A phenylalanine on a strand of a cell wall hydrolase from Pseudomonadota sits at the heart of the site described here, with other aromatic side chains and polar loop residues around it. The binder is a nanobody against this hydrolase. All structures and binding outcomes below are computed predictions, and none comes from an experiment.

Target sequence: MRLRWIATSLLALTLTNPTFAAEQQRQADKAIEKAETLEQKAVEQGSPPNASRSETITKTEVQAVDPAGEAPLDDAITCLARTIYWEAKGQAVDQMEAVANVVMNRLQTDDFPRSVCEVVKQGSETGSCQFSWWCDGRPDSVQEEVPYTQAKEVARRALNGQLKDHTDGALFFHDRNVSPSWAKTFKRTHRAGDFLFYKPRE

Starting nanobody: QWQLVESGGGLVQAGGSLRLSCTASGFSVSTVYMGWYRQTAGNEREWVAFILTSGSADYADSVKGRFTISRDNAKNTVYLQMNSLKPEDTAVYYCAALDLGNPKNLHWGQGTPVTVSS

Structure prediction before any mutation:
Amino acid sequence: MRLRWIATSLLALTLTNPTFAAEQQRQADKAIEKAETLEQKAVEQGSPPNASRSETITKTEVQAVDPAGEAPLDDAITCLARTIYWEAKGQAVDQMEAVANVVMNRLQTDDFPRSVCEVVKQGSETGSCQFSWWCDGRPDSVQEEVPYTQAKEVARRALNGQLKDHTDGALFFHDRNVSPSWAKTFKRTHRAGDFLFYKPRE
Amino acid sequence: QWQLVESGGGLVQAGGSLRLSCTASGFSVSTVYMGWYRQTAGNEREWVAFILTSGSADYADSVKGRFTISRDNAKNTVYLQMNSLKPEDTAVYYCAALDLGNPKNLHWGQGTPVTVSS
């Protein structure tokens, strides 16, 4: 009589929750779709969009977009948030908001490209951009989660038409340690941290 | 490479007129802000006029009503029509371009001298 003791190790398979990843992707896709609509409204109106409650991007939706900070620059939220992050990295929220104001003001002005992503990429053909992070050859992936979460929240408010324009319609800015020859020509409208903000006098 | 070439400067009597031209290469004048600046010896360049991509123009107070900036997209050229010239308009006039995607610095022409005699 051979009794073999087979130790049955009960492997508790913890089922990963595939619905969490699917829900996060659904939230991101919805945010991107809403952002496209709000972007188009801002362009067509030449002003902040009049978003209904169902058209507004929620905090949960915006934070689901580009959670690793590595997505390509192919949607308005990622393009705007990445720009705010790199331009205002290590700065106060008011500097983040002022950078977002300039991007949105450009979007709403016929002088500039008609999408957020084109606005922030403008000038790359000369290797020197207004939004220098895009053109300077540095990795564009996010390194700091908390500042990027803040940048996405600012981008959400900007695209929703819920961000006050503290820059009074500024289209240009520079660091106070440089002296662009055009700065004396334009009207200075605002200062946020180390940045000075300007628009044409008309 | 962006290049700007001014022409049309010269000697003119007070009350007279000149038209300056600025021909661009390497970009379209319709896609940037174009402008004119002037410089006298020992001074910084002074803004004179801008024309926006929309065609809207703006002028320094000292030249309003006397100078007109215009653009010919087919010739890729910007003009400064200067009327009722005064001796204080004597300067080297520079064409300028502002790259809206890279507004750190203006792009400059070589300049064209204008002398207004009394």

Numbering runs sequentially along each chain and follows no antibody scheme. In the starting design, the target's Phe172 meets the binder's Tyr33 in CDR1 and Leu98, Leu100 and Pro103 in CDR3. The binder's Tyr33 and Thr53 hydrogen bond to the target's Asp111, while the nanobody framework lies against the target helix carrying Lys184 and Thr185. Each trial makes one mutation in the current lead, the best design so far, which at first is the starting nanobody.

Trial 1 changes Gly101 to Val in CDR3, and the result is predicted to bind more weakly. The glycine forms a backbone-to-backbone hydrogen bond with the target's Gln130. Valine rests against the target's Gln122 and Gln130 but lacks that bond, possibly because a branched side chain restricts the shape of the loop. Gly101 stays.

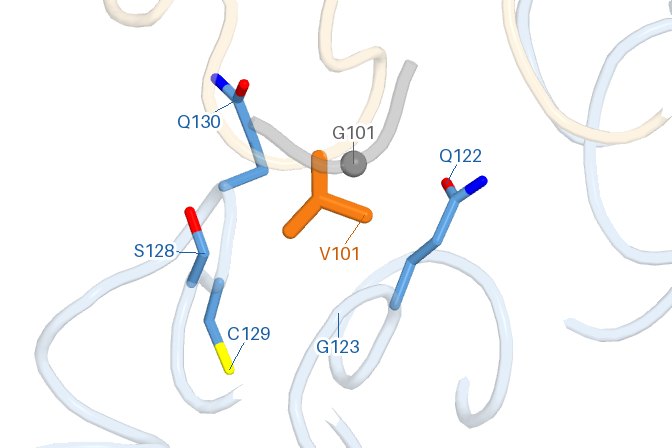
Gly101 to Val, with the old residue in gray, the new one in orange and target residues, including Gln122 and Gln130, in blue. Each close-up shows one of several predicted models, with close polar atoms joined by dashes; the text goes by what most predictions agree on, which may be fewer bonds.

In trial 2, Asp99 to Thr in CDR3 is inferior by the score. The aspartate only grazes the target's Thr126, and threonine is just as loosely engaged with Ser128 and Gln130. Elsewhere the binder even gains contacts, through Trp2 and Ser54, so the contacts do not explain the decline. The mutation is dropped.

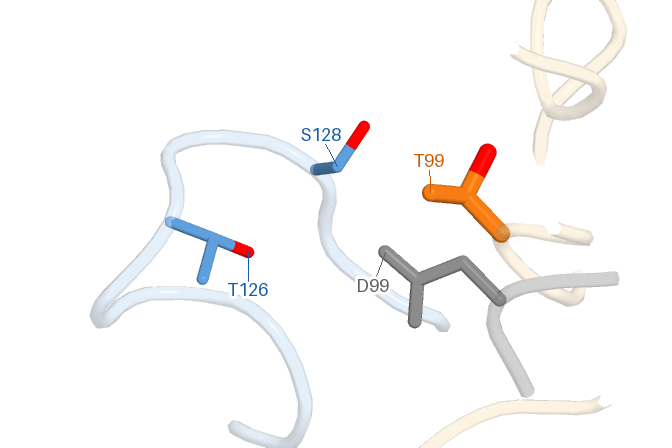
Asp99 to Thr beside the target's Thr126 and Ser128.

Trial 3, Gly101 to Ser, also weakens predicted binding and is set aside. Serine touches the target's Gln122, but the backbone bond to Gln130 disappears, as does the bond from the binder's Leu100 backbone to the target's Arg106. Since a small polar residue and a branched nonpolar one both lose the Gln130 bond, the loop probably relies on glycine's backbone freedom.

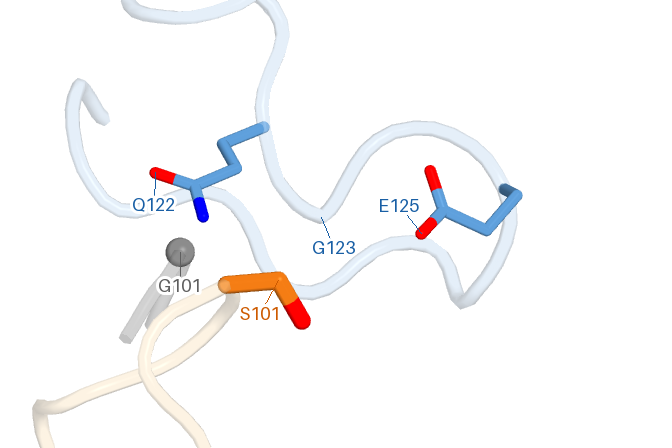
Gly101 to Ser with the target's Gln122, Gly123 and Glu125.

Trial 4 takes Phe50 to His in CDR2 and scores as inferior to the current lead. The phenylalanine lies against the target's Thr185 and Phe186. The histidine variant cannot be placed reliably on the target, so its contacts are unknown, though a smaller, more polar ring may suit this largely nonpolar patch less well.

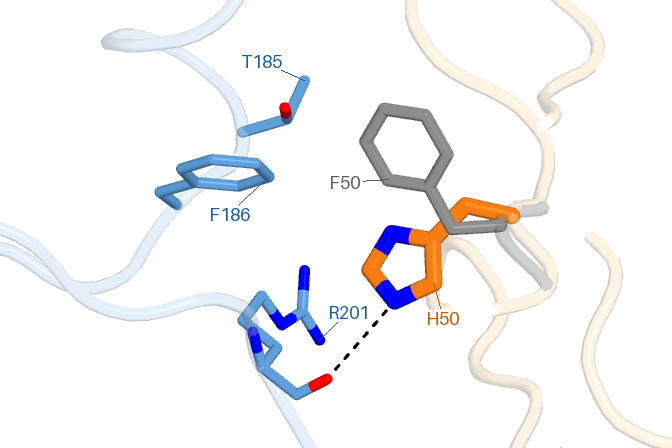
Phe50 to His near the target's Thr185, Phe186 and Arg201.

With Phe50 to Arg in trial 5, the nanobody is predicted to bind far more weakly. Again there is no dependable model of the complex. Both replacements put polar groups where a hydrophobic ring meets the target's Thr185 and Phe186, and arginine's full charge plausibly makes the mismatch greater. Phe50 is retained.

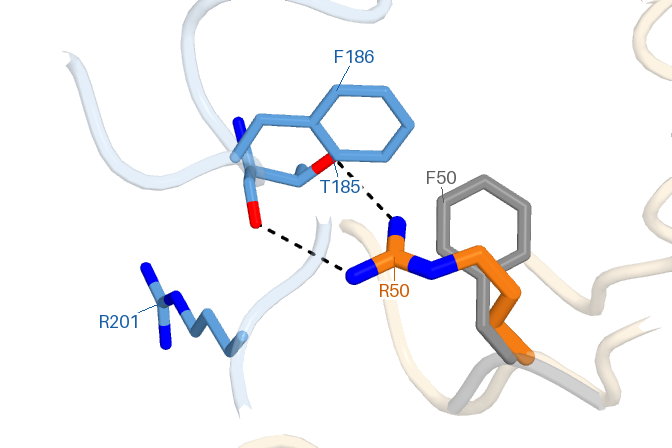
Phe50 to Arg near the target's Thr185, Phe186 and Arg201.

Trial 6 changes Lys104 to Pro in CDR3, which is superior by the score and becomes the current lead. The lysine only skims the target's Ser128, Pro180 and Trp182. Proline nestles against Phe172 and Trp182 and accepts a backbone hydrogen bond from the latter, taking over contacts previously made by the binder's Pro103. The binder also gains hydrogen bonds from Asp99 to the target's Thr126 and from the Gly101 backbone to the target's Arg106. Proline's ring pairs well with aromatic faces, and its rigidity may help settle the loop.

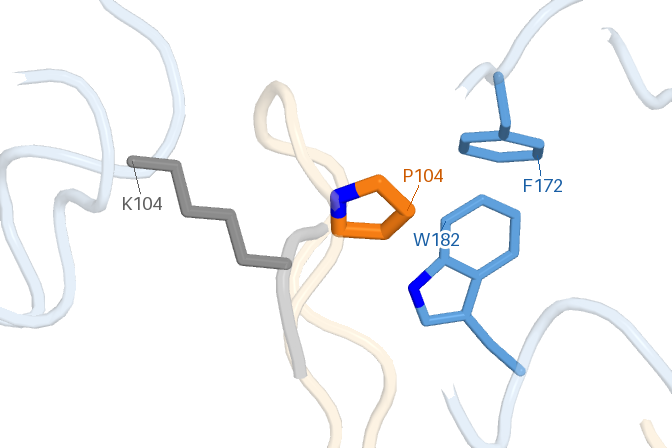
Lys104 to Pro, with the old binder laid onto the new pose, beside the target's Phe172 and Trp182.

Thr53 to Tyr in CDR2, trial 7, is far inferior by the score and is discarded. The threonine sits against the target's Asp111 and hydrogen bonds to it. The tyrosine variant yields no trustworthy pose to compare. One possibility is that its ring is too bulky here and carries the hydroxyl too far out to replace that bond.

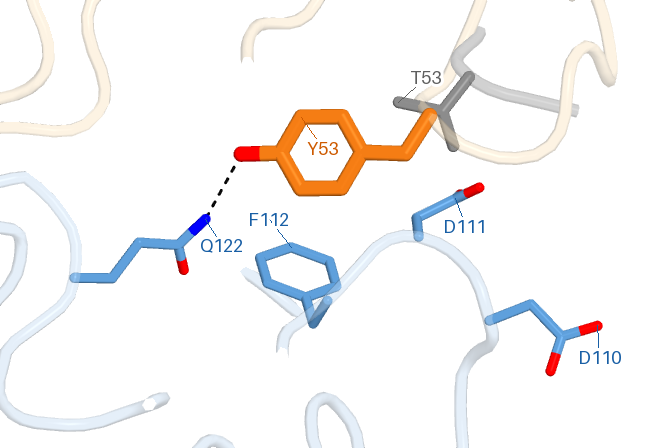
Thr53 to Tyr with the target's Asp110, Asp111, Phe112 and Gln122.

Trial 8 turns Leu100 to Ser in CDR3, and weaker binding is predicted. The leucine lies against the target's Phe112 and Phe172. Serine keeps the backbone bond to Arg106, still touches Phe112 and adds a hydrogen bond to Gln122, but it no longer reaches Phe172. The new polar bond seems a poor trade for leucine's hydrophobic bulk, and Leu100 stays.

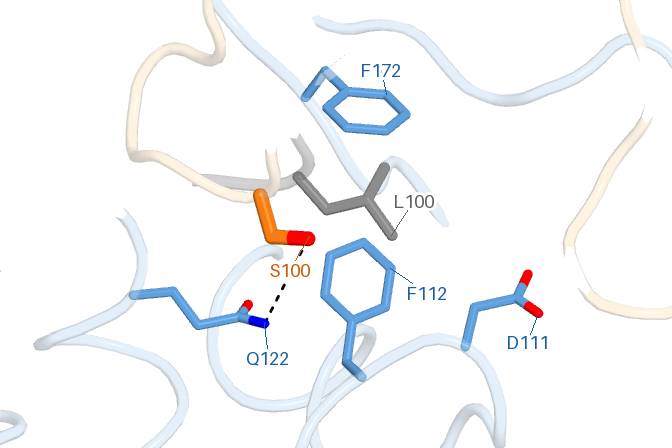
Leu100 to Ser among the target's Asp111, Phe112, Gln122 and Phe172.

In trial 9, Asn102 to Gly in CDR3 comes out inferior by the score and is not kept. In the current lead, the asparagine rests on the target's Phe173, having started out against Ser128. Glycine forms backbone hydrogen bonds with Ser128 and Gln130 but gives up Phe173, and the binder's Pro103 parts from the target's Phe131. Side-chain packing appears to matter more here than the added bonds.

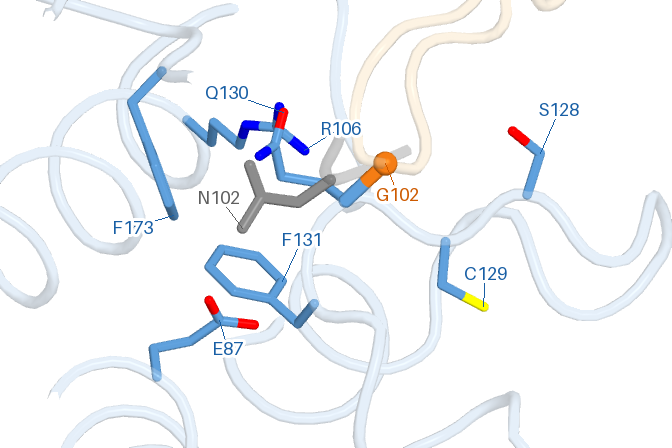
Asn102 to Gly with target residues including Ser128, Gln130, Phe131 and Phe173.

Trial 10, Pro103 to Glu in CDR3, is predicted to bind more weakly than the current lead. The proline fits against the target's Gln130 and Phe131. Glutamate loses this packing and brings its negative charge close to the target's Glu87. Repulsion is a likely cost, perhaps along with a floppier loop, so Pro103 remains.

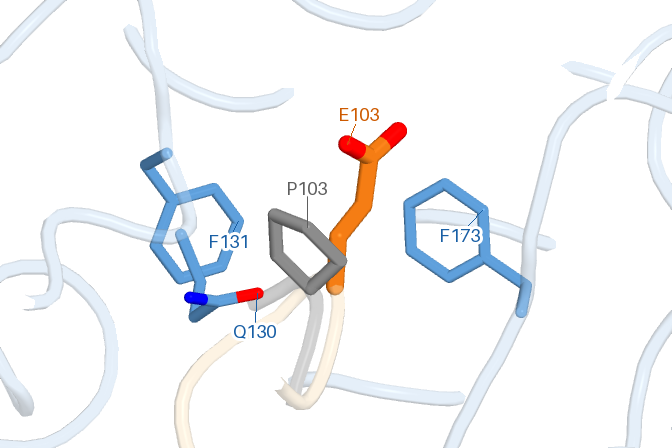
Pro103 to Glu beside the target's Gln130, Phe131 and Phe173.

Trial 11 changes Asp99 to Asn and leaves the score essentially level. The hydrogen bond to the target's Thr126 gives way to contact with Gln130, and the binder's Pro103 loses touch with the target's Phe131. The negative charge seems dispensable when the side chain keeps its shape. With no gain, the current lead keeps Asp99.

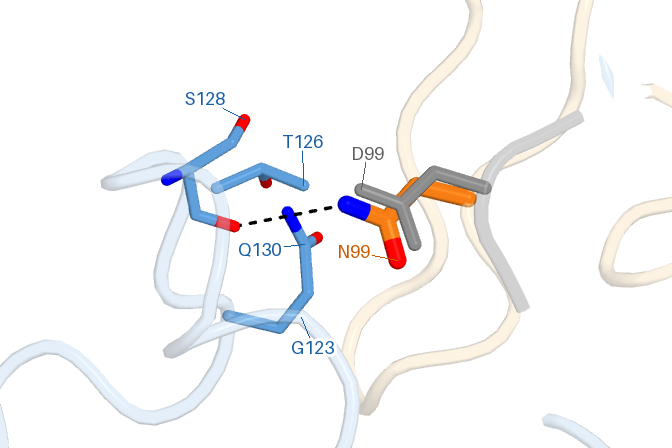
Asp99 to Asn with the target's Gly123, Thr126, Ser128 and Gln130.

Asn102 to Leu, in trial 12, is predicted to bind more tightly and joins Pro104 in the current lead. Leucine keeps the contact with the target's Phe173 and also lies along Arg106. Elsewhere, the binder's Trp2 and Thr53 gain hydrogen bonds to the target backbone at Glu125 and Asp111, respectively, while contacts with the target's Pro200 and Phe131 lapse. Together with the glycine result, this suggests a recess that rewards being filled by a nonpolar side chain.

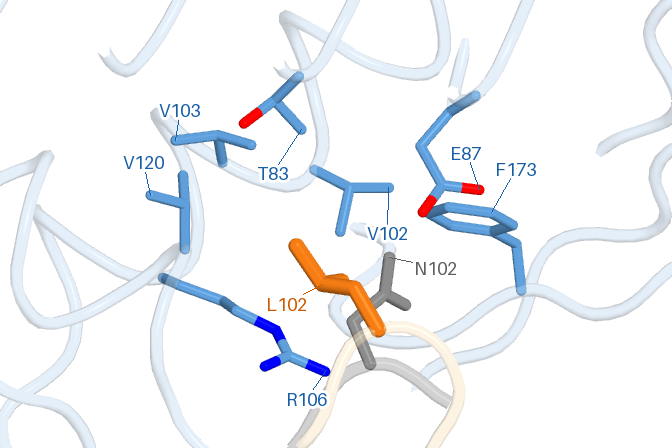
Asn102 to Leu among target residues including Val102, Val103, Arg106, Val120 and Phe173.

Trial 13 takes Leu100 to Thr, an inferior design by the score. Like serine, threonine keeps the target's Arg106 and Phe112 as partners and hydrogen bonds to Gln122, but falls short of Phe172. The binder's Ser54 also loses a hydrogen bond to the target's Asp111. A short polar residue again seems unable to stand in for leucine, which is retained.

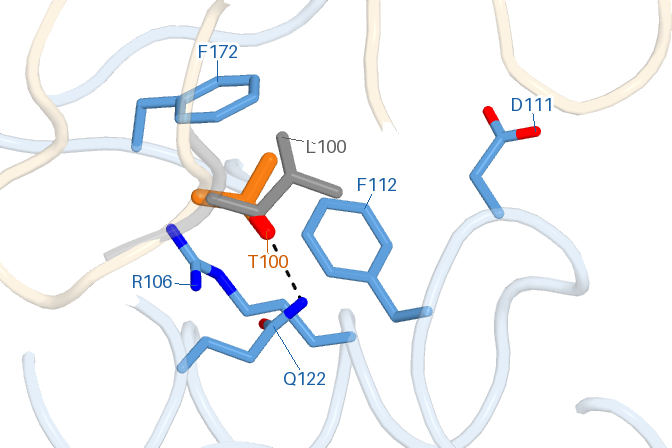
Leu100 to Thr with the target's Arg106, Asp111, Phe112, Gln122 and Phe172.

For Leu100 to Val in trial 14, predicted binding is far weaker, and the current lead stands. Valine has the same target partners as leucine, Arg106, Phe112 and Phe172, so the local contacts do not explain so large a drop. Farther off, the binder's Trp2 lets go of the target's Glu125, and its Asp99 leaves the target's Gly123. Every replacement tried at position 100 is shorter than leucine, which suggests that reach and shape matter and that hydrophobicity alone is not enough.

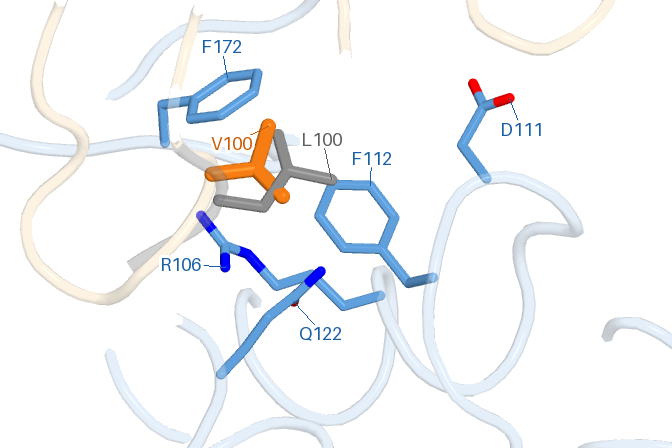
Leu100 to Val with the target's Arg106, Asp111, Phe112, Gln122 and Phe172.

Trial 15 changes Leu52 to Lys in CDR2, which is superior by the score and is carried forward. The leucine makes only glancing contact with the target's Asp111. Lysine extends along Asp111 and Pro200 and hydrogen bonds to the backbone of Glu202. Its length and positive charge plausibly suit this acidic patch, although no salt bridge is seen. The binder's Leu102 also picks up the target's Val120, and its Trp108 meets the target's Ser181.

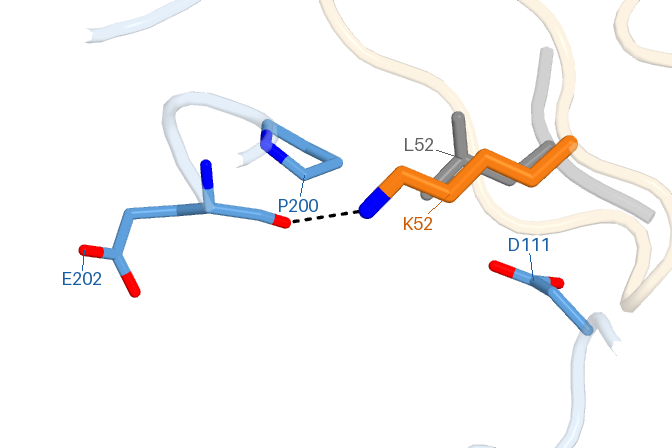
Leu52 to Lys beside the target's Asp111, Pro200 and Glu202.

The best design overall combines Lys104 to Pro, Asn102 to Leu and Leu52 to Lys. It is far superior to the starting nanobody by the score, and its interface is modelled with confidence.

Final nanobody: QWQLVESGGGLVQAGGSLRLSCTASGFSVSTVYMGWYRQTAGNEREWVAFIKTSGSADYADSVKGRFTISRDNAKNTVYLQMNSLKPEDTAVYYCAALDLGLPPNLHWGQGTPVTVSS

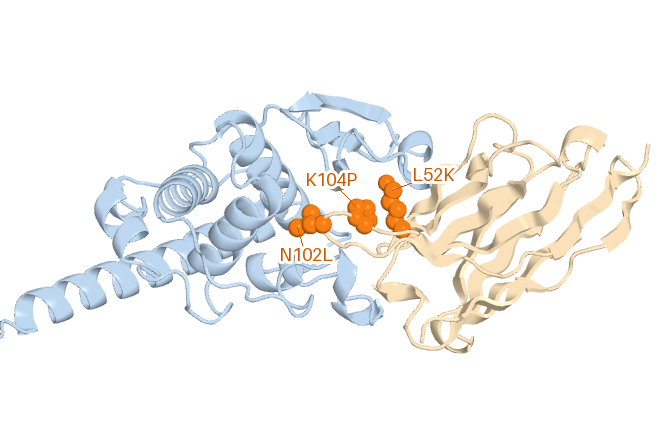
The whole final complex, with the target in pale blue, the binder in pale orange and the side chains that differ from the start as orange spheres.

Against this target, the predictions favor a CDR3 that lays nonpolar side chains over the aromatic residues of the site. Leucine at binder position 100 spans the target's Phe112 and Phe172, leucine at 102 fills the space by Arg106, Val120 and Phe173, and proline at 104 sits on Phe172 and Trp182. Between them, glycine at 101 and proline at 103 are preferred, probably in part for the loop shape they allow. The binder's Leu98 and Leu106 add cover on the target's Trp182, although no trial tests them.

In CDR2, the predictions favor a hydrophobic ring at 50 against the target's Thr185 and Phe186, a long, positively charged residue at 52 reaching toward Glu202, and a small hydrogen-bonding residue at 53 for Asp111. The binder's Tyr33 and its framework residues Tyr37, Glu44 and Trp47 are in contact in both the starting and final models, but are likewise untested. The changes to avoid are polar or charged residues at 50, bulk at 53, threonine at 99, shorter side chains at 100, an added side chain at 101, glycine at 102, and a negative charge at 103 near the target's Glu87. At positions 100 and 102, new hydrogen bonds do not appear to make up for lost packing.